# Side-chain replacements in a nanobody against a Gordonia non-ribosomal peptide synthetase

The target was a non-ribosomal peptide synthetase from Gordonia, possibly a single domain of it.

Target sequence: MAVMMAELLEDIRRRAEATPRLVAVRLGEEVVSYGALHESITSYEAVMDRHGMSQEAAFHAGLMHCVPALTQIEGVAERNRVTSEIVAWLGRGIDGGEGRHLRAVS

Starting nanobody (VHH), numbered sequentially along the chain: QLQLVESGGGLVQAGGSLRLSCTASGSSDILGWFRQGPGKEREFVAIIIRKFDLTYYVDSVKGRFTISRDNAKNTLYLQMNSLKSEDTAVYYCAALDTSGSEFAYWGKGTRVTVSS

Here is the predicted structure of the unmutated complex.
């Protein structure tokens, strides 16, 4: 997961440029496009970088900002599991070879 | 306006422990601790992101300092163990503004002095 963070962020950037309105994350009734996700992450990257913090910090801050339902999940273990599923979904295309479908997480 | 009030600073021997507290008058998604040592620029120490304990630390304090939050009391803690003389600083509680662009809210600071 941490090994792929730079590749994940670059893939999100490319998809946000090419298909900004395409759904990146669905959690419950929340629907977040690649454009919105990228914008949120980029906003946190600036402040995190100024203070010497990692891209991983910016990613998690941005994700939680644009997917408020994550903050409603009780328990660290359950939140981490749901977050890991979202990350796995977002990174599915990086390994290549799969079809051009997106899967909603609910 | 978000108000931040630190407490818990003091004089402590090297190798000792101290816990800082920061009470916030409202909520913020990202809260943290910064410090400024004698003759040094202010530096990041630790932040916590949202209420679910996603935490990040500067390398020099990893394994020794622990940031935590009591959501019911709207209080941020910094547990400092194995203190070293280079940890001597004024410690500030800070909160990121609602736009996520900068740490705009700061406490007045609490002084920590680590003696040999």
């Amino acid at each position: 997961m941490a090994v792929m963070m730079a590749e994940l962020l670059e893939d999100i950037r490319r998809r946000a440029e090419a298909t900004p309105r395409l759904v990146a994350v669905r959690l419950g009734e929340e629907v977040v496009s690649y454009g919105a996700l990228h914008e949120s992450i980029t906003s946190y990257e600036a402040v995190m970088d100024r203070h010497g913090m990692s891209q991983e910090a910016a990613f998690h801050a941005g994700l939680m900002h644009c997917v408020p339902a994550l903050t409603q999940i009780e328990g660290v273990a359950e939140r981490n599991r749901v977050t890991s599923e979202i990350v796995a979904w977002l990174g599915r295309g990086i390994d290549g070879g799969e079809g051009r479908h997106l899967r909603a997480v609910s | 306006q978000l108000q931040l009030v630190e407490s818990g600073g003091g004089l402590v021997q090297a190798g000792g422990s101290l816990r800082l507290s920061c009470t916030a008058s409202g909520s913020s998604d990202i809260l943290g601790w910064f410090r400024q040592g004698p003759g040094k620029e202010r530096e990041f120490v630790a932040i916590i992101i949202r209420k679910f304990d996603l935490t990040y630390y500067v390398d020099s304090v990893k394994g020794r300092f622990t940031i935590s939050r009591d959501n019911a009391k709207n209080t941020l803690y910094l547990q400092m163990n194995s203190l070293k003389s280079e940890d001597t600083a004024v410690y500030y509680c800070a909160a990121l503004d609602t736009s996520g662009s900068e740490f705009a809210y700061w406490g007045k600071g609490t002084r920590v002095t680590v003696s040999s």

Every structure and every effect on binding described here was computed, not measured.

Step 1. The replacement S99R changed a binder serine that only grazed target Ser43. Predicted binding was essentially unchanged, and the starting design remained the incumbent. Arg99 found no lasting partner on the target, which suggested that this position contributed little.

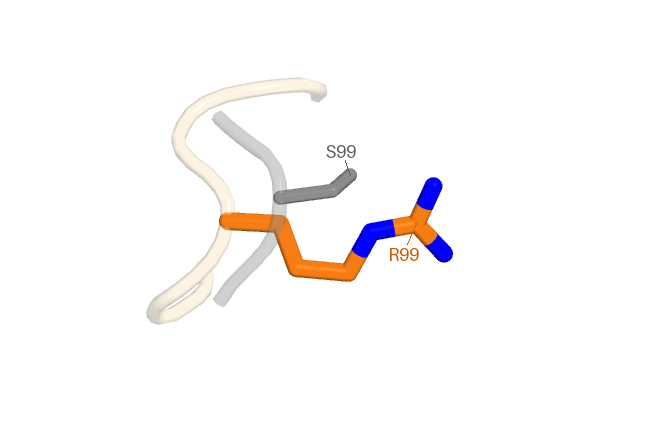
S99R, with the old side chain in gray and the new one in orange; target residues, blue in the close-ups, were too distant to draw here. Each close-up shows one of several predicted models, with close polar atoms joined by dashes; some don't hold up in repeat predictions, and the text doesn't count them.

Step 2. K51I replaced a binder lysine that rested against target Thr71. The variant was predicted to bind far better and became the incumbent. Ile51 kept that contact, added target Met64 and Arg79, and formed a backbone hydrogen bond with Arg79. Binder Phe52 gained target His60 and a backbone hydrogen bond to target Asn80, while binder Ile30 lost target Tyr44. A branched hydrocarbon probably suited the methionine and the aliphatic stem of the arginine better than a flexible, positively charged lysine.

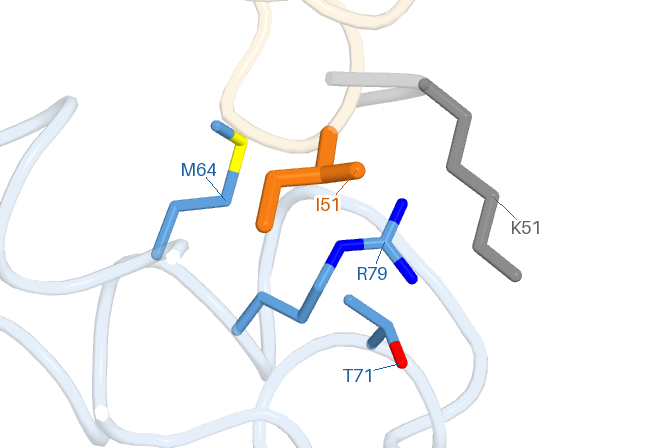
K51I with target Met64, Thr71 and Arg79.

Step 3. Binder Glu102, which formed a salt bridge with target Arg50 and a hydrogen bond with target His51, was changed by E102Y. This was predicted to diminish binding sharply, and the incumbent stayed. The variant could not be placed reliably on the target, so its contacts offered no explanation. The lost charge, the bulk of the ring or both may have been responsible.

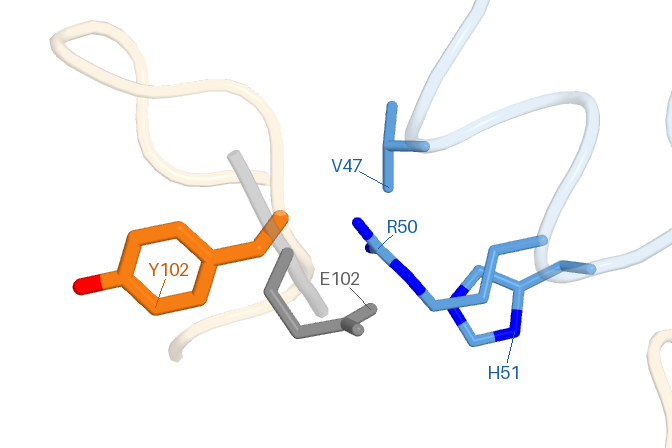
E102Y with target Val47, Arg50 and His51.

Step 4. I51P put proline in place of the binder isoleucine that touched target Met64, Thr71 and Arg79 and made a backbone hydrogen bond to the last. It was expected to hurt binding badly and was dropped. No dependable bound arrangement emerged. Proline restricts the backbone and lacks an amide hydrogen, so it may have distorted the loop that presented binder positions 51 and 52.

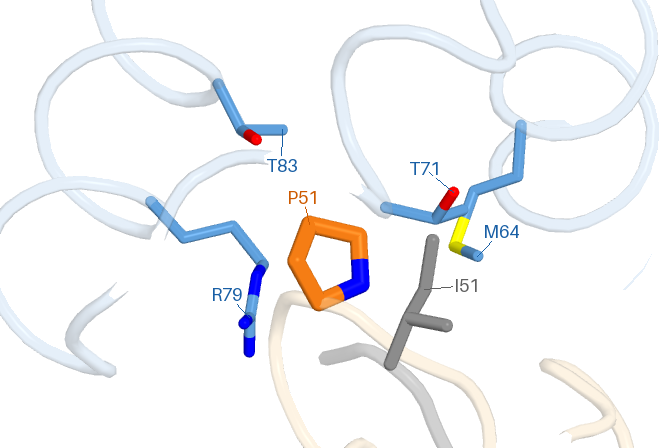
I51P with target Met64, Thr71, Arg79 and Thr83.

Step 5. In the incumbent, binder Ile30 lay against target Ala61 and Met64. With I30E, the design was predicted to bind far worse, and Ile30 was retained. The modelled complex was too uncertain to assign contacts, but a carboxylate would plausibly be costly to bury against those nonpolar side chains.

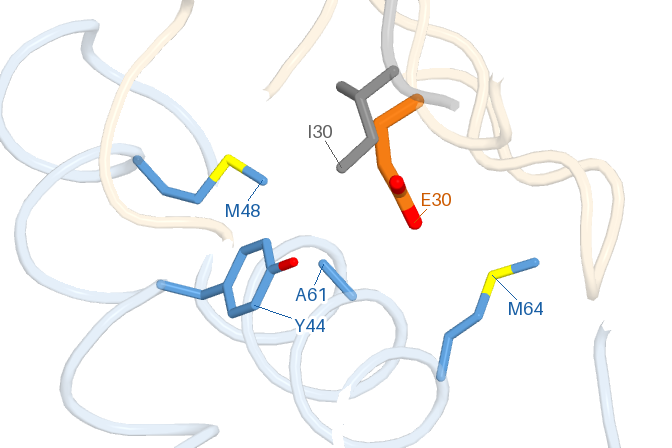
I30E with target Tyr44, Met48, Ala61 and Met64.

Step 6. S101I replaced a binder serine whose link to the target was a backbone hydrogen bond with Arg50. It was predicted to boost binding and was carried forward. Ile101 traded that bond for contacts with the target's helical residues Ser43, Tyr44 and His65. Binder Leu96 lost target Val47, and binder Glu102 lost its hydrogen bond to target His51. The surface covered by the larger, nonpolar side chain apparently outweighed those losses.

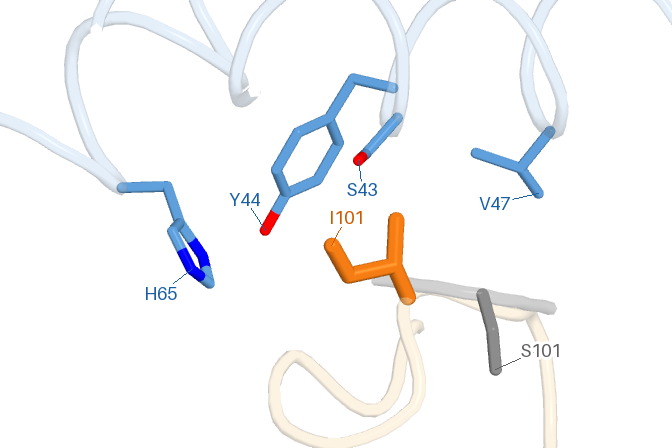
S101I with target Ser43, Tyr44, Val47 and His65.

Step 7. F52R replaced binder Phe52, which sat among target His60, Met64, Leu70 and Thr83 and made a backbone hydrogen bond to target Asn80. The variant was predicted to bind much worse and was set aside. Arg52 touched target Asn80 and Thr83 and hydrogen-bonded to Ser84. Binder Arg50 gained target Thr71, binder Ile49 exchanged target His60 and Ala61 for Ala57, and binder Phe34 lost target Met53. The new polar contacts seemed a poor substitute for a ring in a largely hydrophobic site.

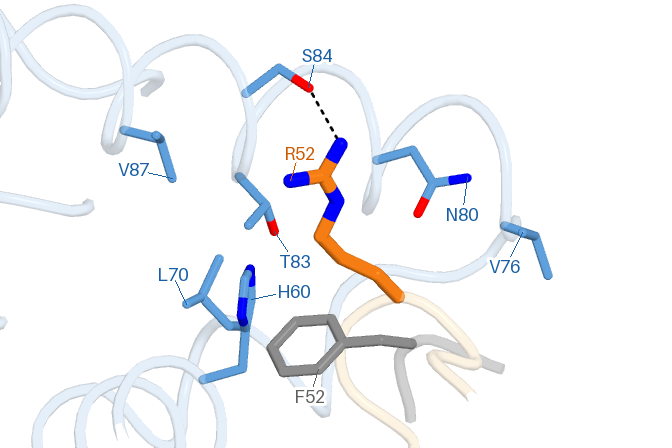
F52R with target His60, Leu70, Val76, Asn80, Thr83, Ser84 and Val87.

Step 8. I51E and F52N were made together, at binder residues that between them covered target His60, Met64, Leu70, Thr71, Arg79 and Thr83. The pair was expected to hurt binding greatly, and neither was kept. Glu51 retained only the backbone hydrogen bond to target Arg79, and Asn52 touched only that arginine. Binder Ile49 gained target Met64, while binder Phe44 lost target His51. Loss of nonpolar packing was the likely cause, though it could not be divided between the replacements.

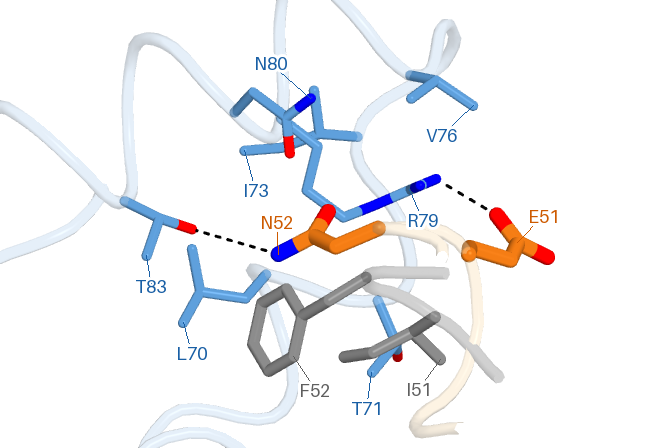
I51E and F52N with target Leu70, Thr71, Ile73, Val76, Arg79, Asn80 and Thr83.

Step 9. I51V shortened the binder side chain lying against target Met64, Thr71 and Arg79, while E102T replaced the glutamate paired with target Arg50. Together they were predicted to diminish binding, so the incumbent stood. Val51 still reached Met64 and Thr71 and kept its backbone hydrogen bond, but no longer packed against Arg79. Thr102 merely brushed target Val47. Either the reduced packing or the missing salt bridge could have contributed.

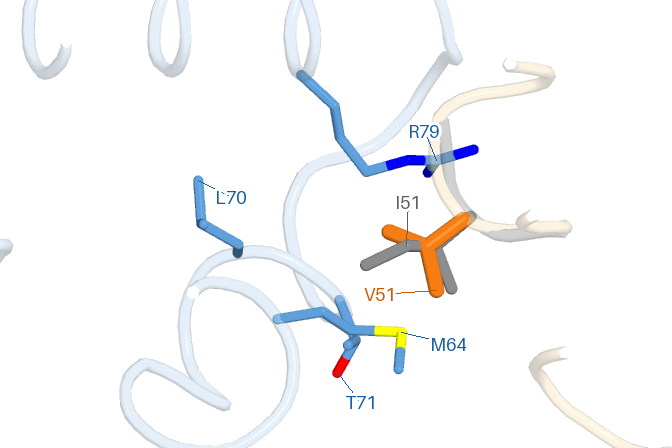
I51V with target Met64, Leu70, Thr71 and Arg79.

Step 10. I51W placed a large aromatic ring where binder Ile51 met target Met64, Thr71 and Arg79. This design was predicted to bind worse and was not adopted. Trp51 had the same partners and the same backbone hydrogen bond, so the contacts did not explain the decline. Isoleucine may simply have fitted the site more closely.

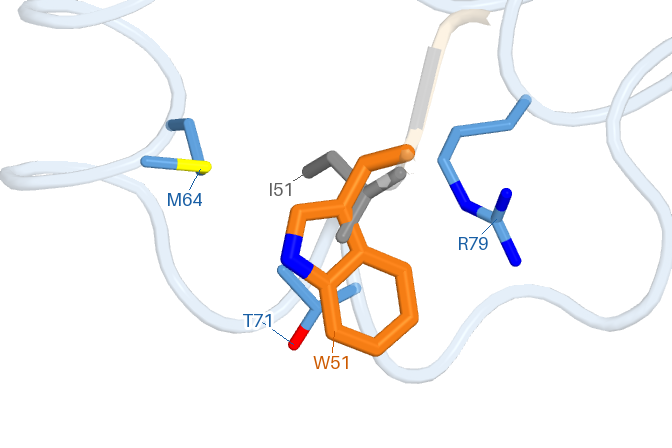
I51W with target Met64, Thr71 and Arg79.

Step 11. L54Q and E102H replaced binder Leu54, which touched target His60, and binder Glu102, the salt-bridge partner of target Arg50. The variant was predicted to bind about as well as the incumbent, which was retained. Gln54 stayed against His60 and added a hydrogen bond to target Asn80, while His102 made only glancing contact with target Val47. The salt bridge thus appeared dispensable here, although the new hydrogen bond may have offset its loss.

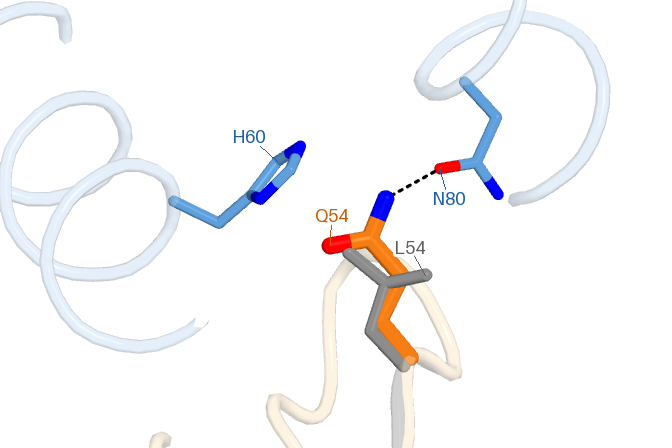
L54Q with target His60 and Asn80.

Step 12. I47V was combined with Y56F. Binder Ile47 had touched target Met48 and Met53, and binder Tyr56 had lain against target Glu56 and Ala57 while hydrogen-bonding to target His60. The combination was expected to help binding, and it became the incumbent. Binder Val47 kept only Met53, and Phe56 preserved the ring contacts without the hydrogen bond. Binder Phe52 also gained target Arg79. Trimming these side chains may have let the binder settle more snugly, but neither replacement could be credited alone.

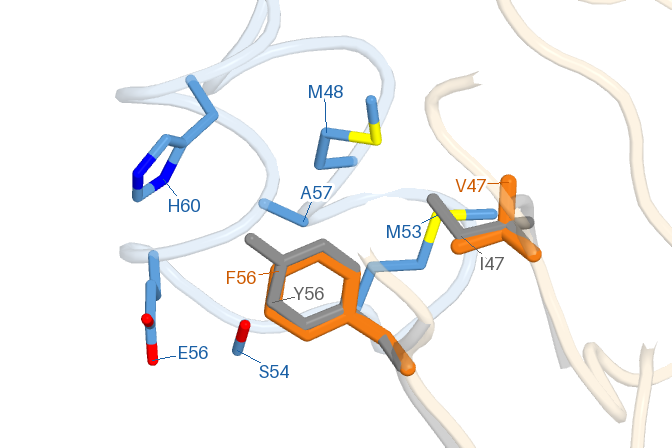
I47V and Y56F with target Met48, Met53, Ser54, Glu56, Ala57 and His60.

Step 13. I30L and I49Q changed binder Ile30, next to target Ala61 and Met64, and binder Ile49, next to target His60 and Ala61. They were predicted to diminish binding severely and were discarded. The binder shifted on the target: Leu30 now met target Tyr44 and Met48, and Gln49 touched Ala61 and hydrogen-bonded to its backbone. Among other changes, binder Asp29 left target Met64 for a hydrogen bond with Tyr44, and binder Ile51 lost its backbone hydrogen bond to target Arg79. One or both isoleucines probably helped hold the binder in register.

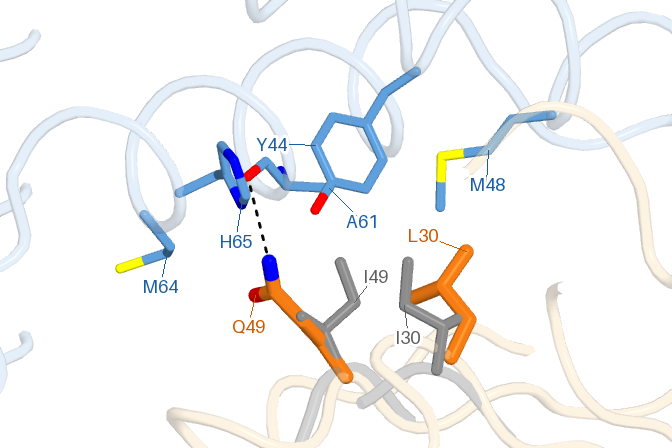
I30L and I49Q, with the old binder laid onto the new pose, beside target Tyr44, Met48, Ala61, Met64 and His65.

Step 14. F56S removed the binder ring that rested on target Glu56 and Ala57. The variant was predicted to bind worse, and Phe56 stayed. Ser56 hydrogen-bonded to target Ser54, while binder Ile49 and Leu54 picked up target Ala57 and Glu56, respectively. These contacts apparently did not make up for the broad face of the ring.

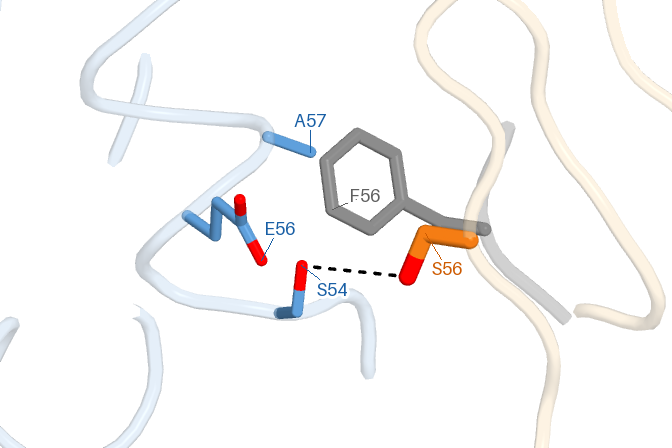
F56S with target Ser54, Glu56 and Ala57.

Step 15. Binder Phe52 now contacted target His60, Met64, Leu70, Arg79 and Thr83, with a backbone hydrogen bond to target Asn80. The replacement F52L was expected to hurt binding heavily, leaving the incumbent in place. Leu52 reached only Arg79. Farther away, binder Ile101 gave up target Ser43 and Tyr44 and gained a backbone hydrogen bond to target Arg50. Hydrophobicity alone seemed insufficient at position 52, where the size and flat shape of the ring probably mattered too.

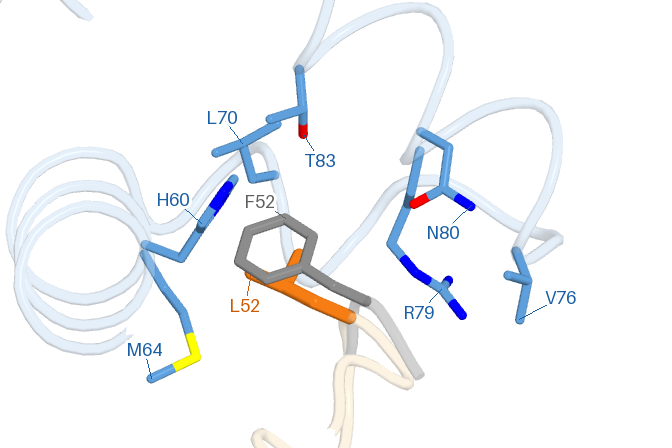
F52L with target His60, Met64, Leu70, Val76, Arg79, Asn80 and Thr83.

Step 16. I30W enlarged the binder side chain that touched target Ala61 and Met64. The resulting design was predicted to bind far worse and was not kept. Trp30 held those contacts and extended to target Met48, Ala57 and His60. However, binder Ile49 exchanged target Ala61 for Met64, and binder Phe44 lost target His51. The indole may have acted as a wedge, touching more of the target while unsettling the surrounding fit.

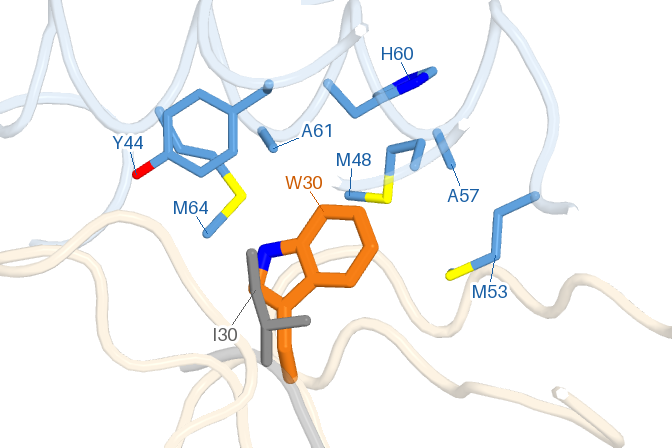
I30W with target Tyr44, Met48, Met53, Ala57, His60, Ala61 and Met64.

Step 17. V47Y replaced binder Val47, whose partner was the target loop residue Met53. It was predicted to diminish binding greatly, and the incumbent held. Tyr47 contacted target Met48, Met53 and Ala57 and hydrogen-bonded to the Ala57 backbone, but binder Phe44 lost target His51 and binder Phe52 lost target Arg79. As at position 30, added bulk probably kept other parts of the interface from closing.

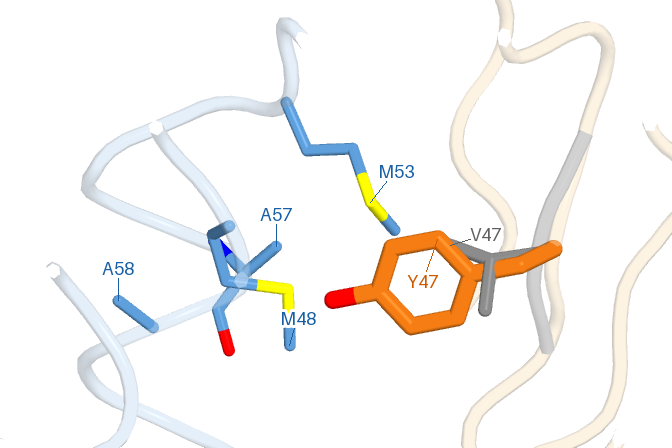
V47Y with target Met48, Met53, Ala57 and Ala58.

The best design overall was the incumbent from step 12, carrying I47V, K51I, Y56F and S101I. It was predicted to bind far better than the starting design, and its interface was modelled with confidence.

Final sequence: QLQLVESGGGLVQAGGSLRLSCTASGSSDILGWFRQGPGKEREFVAVIIRIFDLTFYVDSVKGRFTISRDNAKNTLYLQMNSLKSEDTAVYYCAALDTSGIEFAYWGKGTRVTVSS

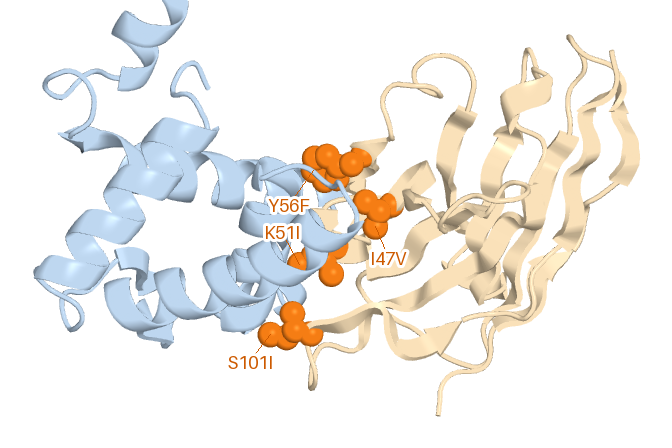
The whole final complex, with the target in pale blue, the binder in pale orange and the side chains that differ from the start as orange spheres.

Taken together, the predictions favored a largely nonpolar binder surface with closely matched side-chain sizes. Binder Ile51 and Phe52 were central, covering the target patch around Met64, Leu70, Thr71 and Arg79 and making backbone hydrogen bonds to target Arg79 and Asn80. Position 51 did best with a medium-sized branched side chain, and position 52 with its aromatic ring. The predictions also favored binder Ile30 against target Ala61 and Met64, binder Ile101 against target Ser43, Tyr44 and His65, a small aliphatic residue at binder position 47 against target Met53, and a ring at binder position 56 over target Glu56 and Ala57.

Other positions were less firmly established. Binder Ile49 was never changed alone, and binder Phe34, Phe44 and Phe103, which gathered around target His51 and Met53, were never varied. Binder Glu102 was a reasonable partner for target Arg50, though one variant lost that salt bridge at no clear predicted cost. The predictions argued against charge at binder positions 30, 51 and 52, proline at 51, large aromatics at 30, 47 and 51, and loss of the ring at 52 or 56. They did not favor extra contacts or hydrogen bonds that came at the expense of the packing at these positions.